# Side-chain swaps in a nanobody against a Ciceribacter ABM domain

The target, an ABM domain-containing protein from Ciceribacter: MEKAYELVVYDVADRESAIAARESIKAILSTFPGYLGWRTLAAADGSAKLADMVTWRSLDDAKSAAKKVESDPAFAPFMAHVAGINLMGHFSEV

The starting nanobody, numbered sequentially rather than by an antibody scheme: DVQLQASGGGSVQAGGSLRLSCVASQNLDINYFVGWYRQVPGSQRERVALIFGGFTDYAGSVEGRFTISRDNAKNSIYLQMNNLKPEDSAVYYCRAFGINDYWGQGTQVTVSS

Computed backbone of the complex, before any changes:
Amino acid sequence: MEKAYELVVYDVADRESAIAARESIKAILSTFPGYLGWRTLAAADGSAKLADMVTWRSLDDAKSAAKKVESDPAFAPFMAHVAGINLMGHFSEV
Amino acid sequence: DVQLQASGGGSVQAGGSLRLSCVASQNLDINYFVGWYRQVPGSQRERVALIFGGFTDYAGSVEGRFTISRDNAKNSIYLQMNNLKPEDSAVYYCRAFGINDYWGQGTQVTVSS
Repeated sequence: MEKAYELVVYDVADRESAIAARESIKAILSTFPGYLGWRTLAAADGSAKLADMVTWRSLDDAKSAAKKVESDPAFAPFMAHVAGINLMGHFSEV
Repeated sequence: DVQLQASGGGSVQAGGSLRLSCVASQNLDINYFVGWYRQVPGSQRERVALIFGGFTDYAGSVEGRFTISRDNAKNSIYLQMNNLKPEDSAVYYCRAFGINDYWGQGTQVTVSS
């Protein structure tokens, strides 16, 4: 299977609160089938923009995880911080 | 391109109810965040309600009084506003955002004492 890299760049209402909320869901996401890792980033200029790169064993695992996230109430506090999406997609290593 | 059409604003006495509607010109993917925002003159827009997948979130000032809902079959988003207060008076905007960011035109809500 070819690994999938899920990349999301997004704006948040409050930088520090959103970073803390993101940390609170890491343990949950790591239990999802196919999860390989999560690189958590924040805009270097200090703005209220975050980025995530989540690595999955396969694209199917990434898509299945996305559906679970949309329905799992444990992610609600984190989702409430999202104020806009700048980029969202799945990538393969070349 | 998607267009959002907001309606349902009007004048009502305090304690009354209104239901705002927002119709999208095309099917919005369930992966879009959908929200209602309000703005009084001289202030920035405030998000009062958000819906994404199975989650909803509300501003503290409206929690328990406002309910956001989504009907994917009708490409429609609603805000049920109960027990309205004069401080709820504002122009209300619907928004849908994901990879693209769409705003509806405003609809005025006026709550009198």

Every structure and outcome here is computed, not measured, with each effect judged by comparing predicted interfaces.

## Step 1: F55A+F97L+G98Y

The F55A+F97L+G98Y variant is predicted to be highly detrimental, and the model cannot place it reliably. In the starting binder, F55 of CDR2 rests on the target's helical E70, A76 and M79, while F97 of CDR3 covers target V82, A83 and G84. Shrinking both may strip away too much nonpolar surface, though the bulky tyrosine replacing G98, beside target I85, could also be responsible.

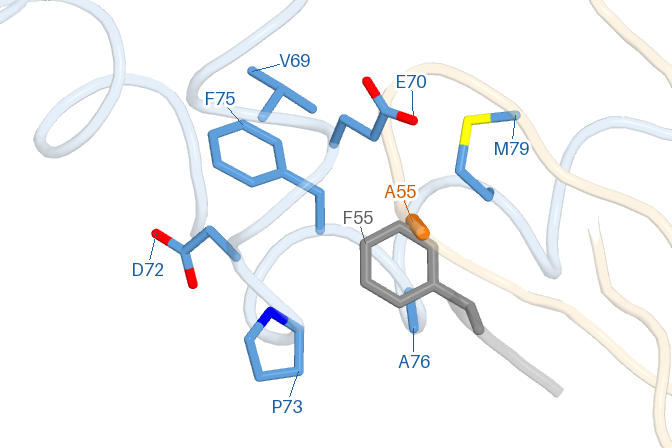
F55A near target E70, A76 and M79, with the old side chain gray, the new one orange and target residues blue. In every panel, a dashed line is a polar contact in that particular model; the description keeps to bonds found in a majority of the models.

## Step 2: I99V

Following I99V, the binder is expected to hold the target about as strongly as before. This CDR3 side chain loses one carbon and shifts from target L87 to its strand neighbor M88. One greasy contact seems to substitute for another, and the working design keeps I99.

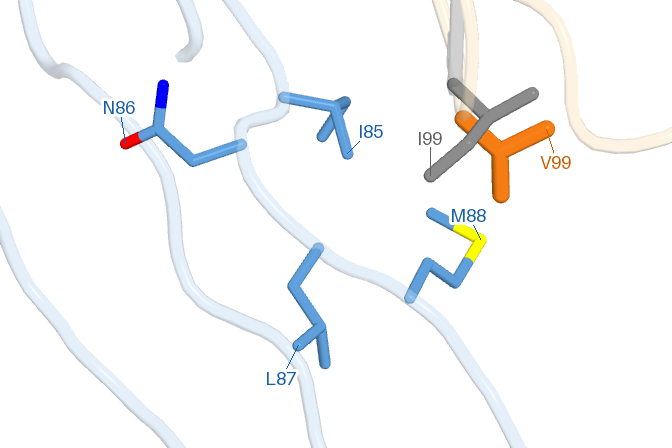
I99V beside target L87 and M88.

## Step 3: F33L+G53S+I99V

Next comes F33L+G53S+I99V, a far looser predicted binder than the working design, with no dependable docking. F33 in CDR1 normally lies against target M79 and V82, and G53 in CDR2 grazes target E70. Since I99V was harmless alone, suspicion falls on losing the ring at 33 or the glycine's flexibility at 53.

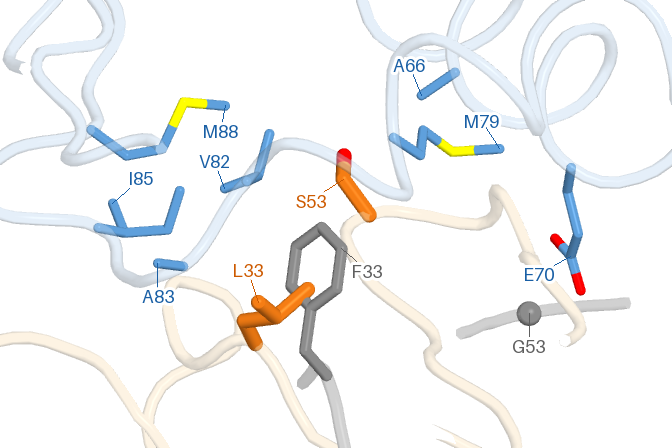
F33L and G53S near target E70, M79 and V82.

## Step 4: N31K+F52V+F97S+G98D

If we introduce N31K+F52V+F97S+G98D, we see much looser predicted binding and an uncertain placement. The swaps remove the binder's F52 ring from target E70 and M79, and its F97 ring from target V82 through G84. They also add charges at the lightly engaged binder positions 31 and 98. Lost packing is a plausible cause, but no single swap can be blamed.

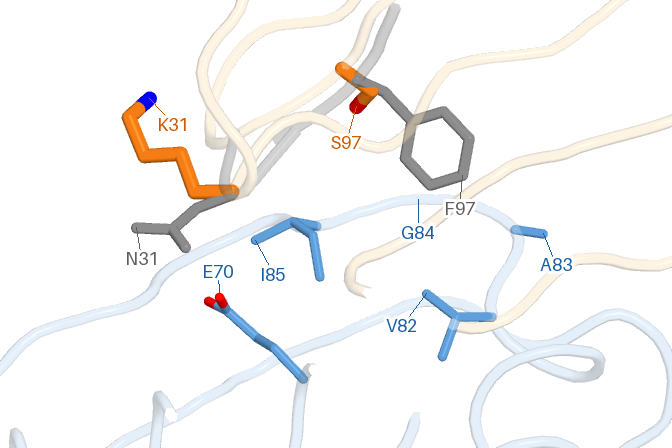
F97S and N31K near target E70 and V82 through I85, with the variant laid onto the earlier design's pose.

## Step 5: F52Y

Predicted binding after F52Y is stronger. The tyrosine in CDR2 leans on target E70 and M79, just as the phenylalanine did. A ring with a polar tip may suit a spot shared by an acid and a methionine, but no new hydrogen bond appears, so the contacts leave the gain unexplained. Y52 joins the working design.

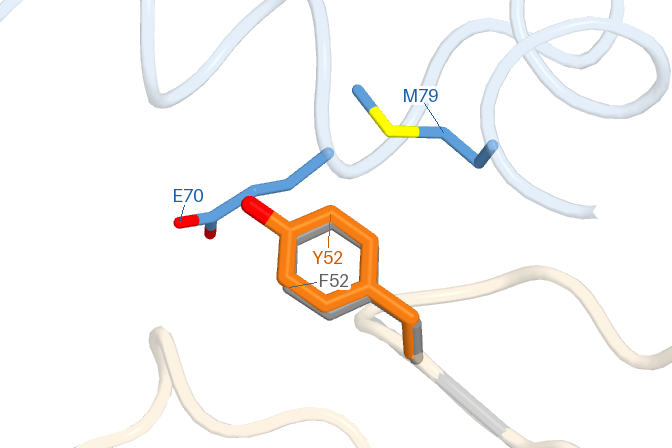
F52Y against target E70 and M79.

## Step 6: I30V+Y52D+D57A

The I30V+Y52D+D57A variant comes out as severely detrimental in the model, which finds no convincing way to dock it. Y52D trades a ring for a negative charge next to the target's acidic E70, making it the natural suspect. The other swaps trim binder I30, which skims target E70, and binder D57, which sits against target A80. Their share is unknown.

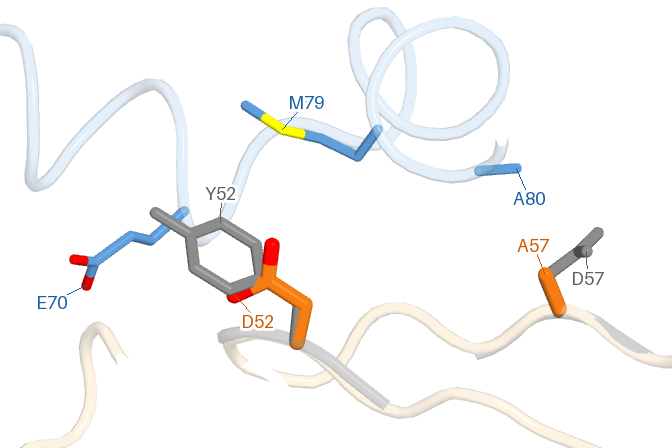
Y52D and D57A near target E70, M79 and A80, with the variant laid onto the earlier design's pose.

## Step 7: I30F

Following I30F, predicted binding is about as strong as before. The isoleucine in CDR1 only brushes target E70, and the phenylalanine makes no lasting contact with the target. There seems little to gain or lose at this edge of the interface, so I30 stays.

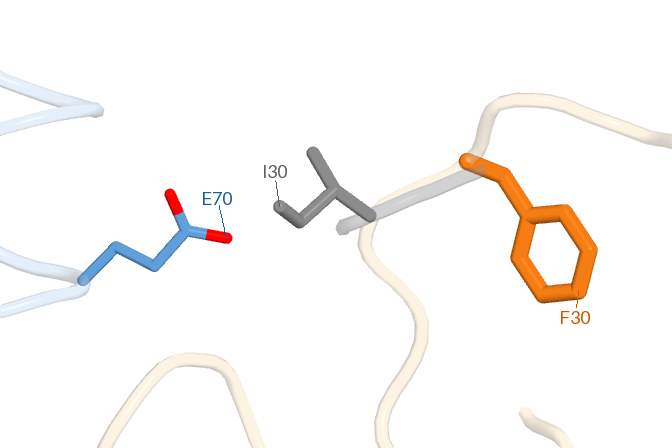
I30F with target E70.

## Step 8: N31L

With N31L, the result is a looser predicted binder than the working design. The asparagine in CDR1 makes light contact with target E70, and the leucine does not maintain it. A polar side chain is probably a better neighbor for that carboxylate than a hydrocarbon. The working design keeps N31.

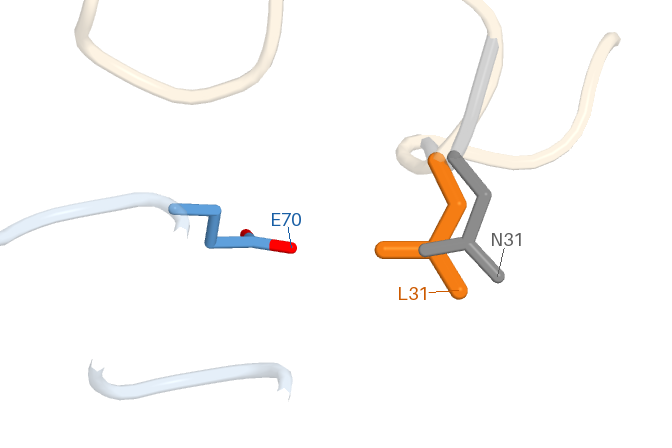
N31L with target E70.

## Step 9: L50F+Y52F+F97K

If we introduce L50F+Y52F+F97K, predicted binding falls sharply and the binder has no settled position. Y52F undoes the earlier gain, and L50F adds bulk in CDR2 near target M79 and A80. F97K puts a charge where a ring covered the target's uncharged V82, A83 and G84. That looks like the worst match, although this step cannot separate the three.

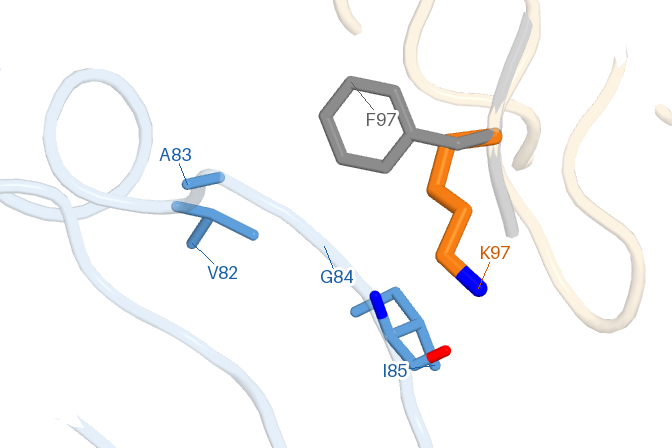
F97K near target V82 through I85, with the variant laid onto the earlier design's pose.

## Step 10: F55L

Binding after F55L is predicted to be stronger. In the working design, F55 lies on target A76 and M79. Leucine keeps A76 and instead of M79 reaches target E70, S71 and F75, while the binder's L50 now settles against M79. The smaller, branched side chain seems to fit between these helical residues better than a flat ring. L55 is carried forward.

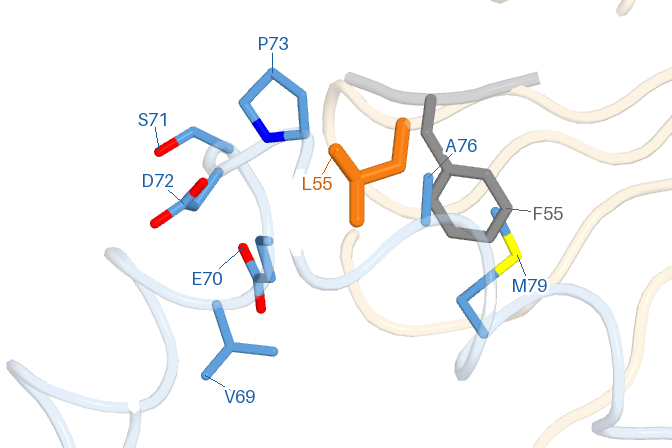
F55L among target E70, S71, A76 and M79.

## Step 11: N31H+F33W+G54R+F97Y

The model rates N31H+F33W+G54R+F97Y as strongly detrimental and cannot seat it with any certainty. The binder's F33, on target M79, V82 and I85, and its F97, on target V82 through G84, both grow. A long arginine replaces binder G54, whose backbone hydrogen-bonds to that of target E70. Crowding at any of these sites could explain the result, and it obscures the effect of the more peripheral N31H.

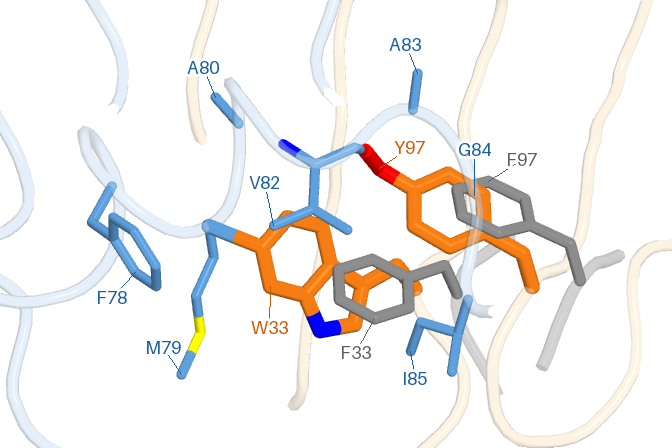
F97Y and F33W near target M79 and V82 through I85.

## Step 12: I30F+N31H+G54S+D57A

Following I30F+N31H+G54S+D57A, the binder is predicted to bind more strongly. Its S54 keeps the backbone-to-backbone hydrogen bond with target E70 and adds a further bond to that residue's backbone. Binder A57 still meets target A80, now without a charge against that nonpolar side chain. In CDR1, F30 grazes target E70, and H31 grazes target A66 and E70.

The added hydrogen bond is an appealing explanation, but only I30F has been tried alone, with no real effect. All four swaps enter the working design.

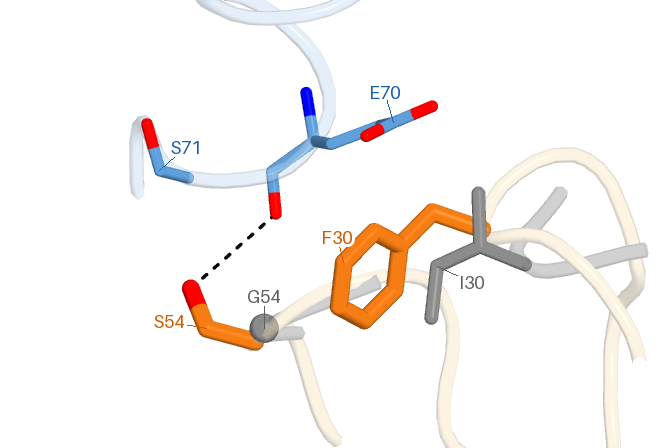
G54S and I30F near target E70 and S71.

## Step 13: L55F

The reversal L55F gives a far looser predicted binder than the working design. Leucine nestles among target E70, S71, D72, F75 and A76, whereas the ring shifts to target A76, M79 and A80. The binder's A57 also loses its contact with A80. This supports the reading of step 10 that leucine's shape fits the site better, and L55 stays.

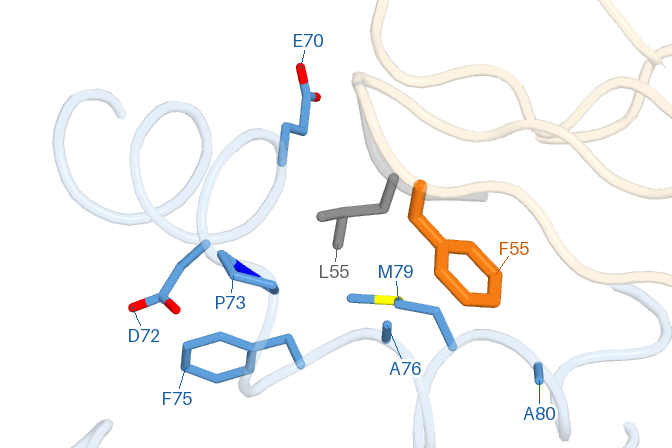
L55F among target E70, D72, F75, A76, M79 and A80.

## Step 14: F33M+Y52R+L55F

If we introduce F33M+Y52R+L55F, the model shows much looser binding and no trustworthy arrangement. L55F is already costly alone, and the other swaps remove both of the binder's rings from target M79. Arginine at 52 could in principle pair with target E70, but any such benefit is not enough to rescue this combination.

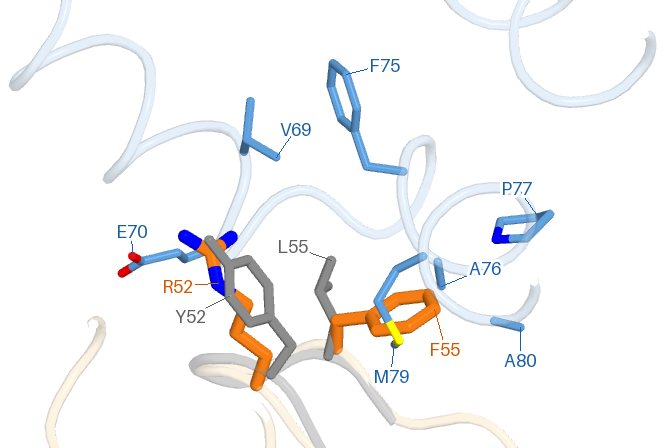
L55F and Y52R near target E70, F75, A76 and M79, with the variant laid onto the earlier design's pose.

## Step 15: F30L+G98S+I99V

Modelled binding after F30L+G98S+I99V is stronger. In CDR3, V99 sits against target L87, where I99 had lately been only skimming target M88. Binder S98 lightly touches target I85 and M88, and the unchanged F97 extends its reach to I85. In CDR1, L30 grazes target E70 as F30 did.

CDR3 appears to lie more snugly along the target's strand, though I99V did nothing alone earlier and the credit cannot be assigned. All three swaps are kept.

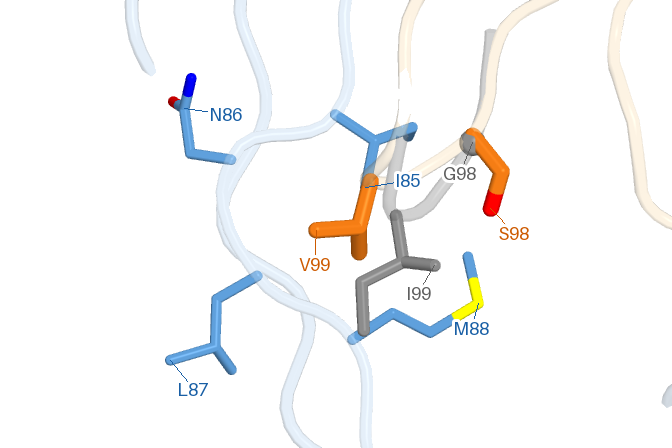
I99V and G98S along target I85 through M88.

## Step 16: F97W

The F97W variant is computed to be very detrimental. Phenylalanine spans target V82 through I85, but tryptophan holds only A83 and G84. In CDR2, the binder's L50 picks up target A80 while its A57 loses it. The larger ring probably cannot settle into the same space and nudges the rest of the interface, so F97 stays.

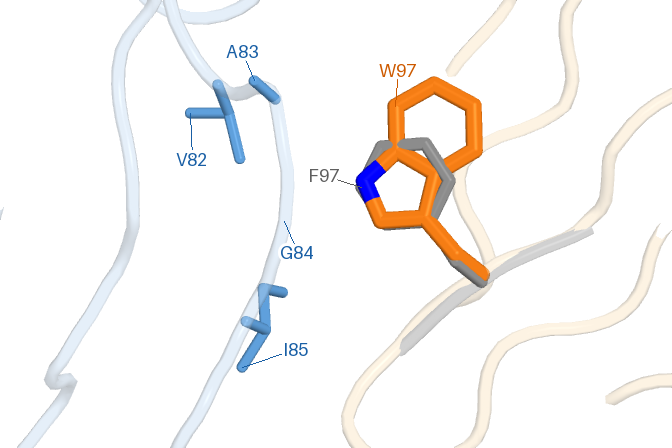
F97W over target V82 through I85.

## Step 17: F97M

Following F97M, the binder is expected to bind far more weakly. Methionine retains only target G84 and I85, and the changes spread. Binder F33 leaves target V82 and gains M88, and binder L55 loses target S71 and A76. In the framework, Y37 gains a hydrogen bond to the backbone of target A83 and R47 moves against that residue, without making up the loss. The phenylalanine, which is kept, seems to hold the whole binder in register in a way a flexible chain cannot.

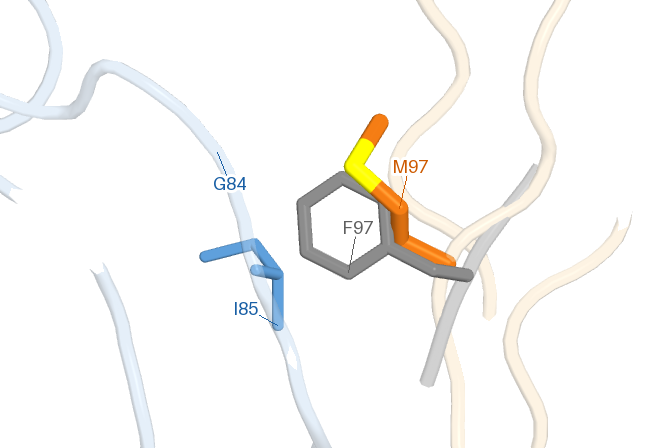
F97M beside target G84 and I85, with the old binder laid onto the new pose.

## Step 18: F33S+L50I+Y52R+L55Y

With F33S+L50I+Y52R+L55Y, we get a much looser predicted binder than the working design, and its placement is unresolved. Binder positions 33, 50 and 52 all touch target M79, and all change at once. Position 55 also receives a ring again, at a site that preferred leucine to phenylalanine. Several of these changes could be harmful, and none is kept.

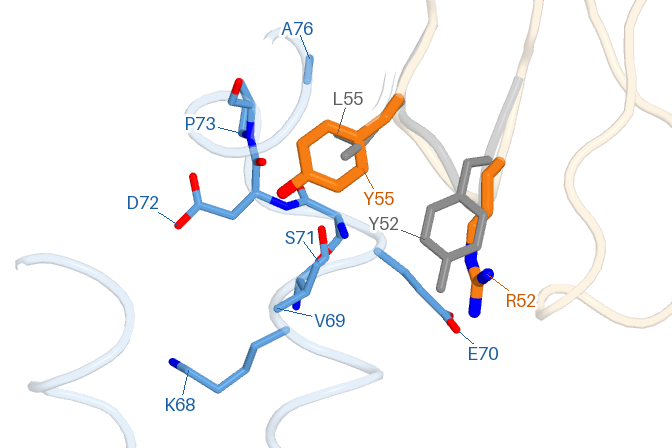
L55Y and Y52R near target E70, S71, D72 and A76, with the variant laid onto the earlier design's pose.

## The final design and what the target wants

The best design overall is the one from step 15: DVQLQASGGGSVQAGGSLRLSCVASQNLDLHYFVGWYRQVPGSQRERVALIYGSLTAYAGSVEGRFTISRDNAKNSIYLQMNNLKPEDSAVYYCRAFSVNDYWGQGTQVTVSS

It differs from the start by I30L+N31H+F52Y+G54S+F55L+D57A+G98S+I99V. Its predicted binding is far stronger than the starting nanobody's, and its interface is modelled with confidence.

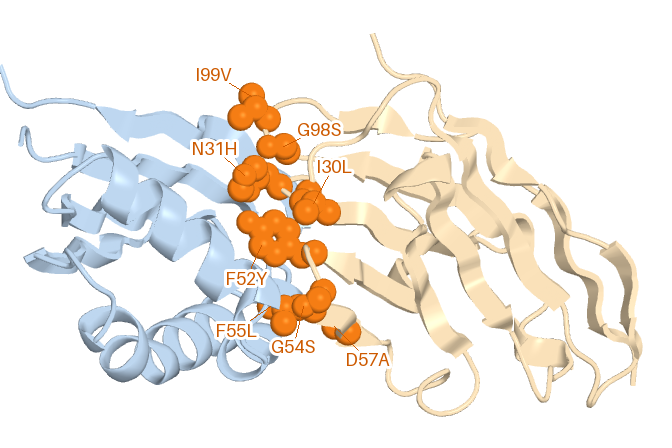
The whole final complex, with the target pale blue, the binder pale orange and side chains that differ from the start as orange spheres.

On the target's helical side, the predictions favor nonpolar cover for M79, supplied by the binder's F33, L50 and Y52. Tyrosine beats phenylalanine at binder position 52, and leucine beats phenylalanine at 55, where it fits against target E70 through A76. F33 was only ever changed alongside other residues, so its importance is inferred.

Around target E70, the favored design offers polar partners. Binder S54 hydrogen-bonds to its backbone, and H31 also forms a hydrogen bond with E70 in the final model. Binder position 30 appears tolerant, and a small alanine serves at 57 against target A80.

Along the target's strand, the predictions favor phenylalanine at binder position 97, covering target V82 through I85. The small S98 and V99 follow it, with the valine on target L87. Two binder arginines that were never varied hold the target's backbone, R47 at A80 and V82, and R95 at A83.

The clearest things to avoid in these predictions are tryptophan or methionine at binder position 97, phenylalanine at 55 and leucine at 31. Every combination that replaced an aromatic ring at 33, 52 or 97 with a non-aromatic side chain also fared badly.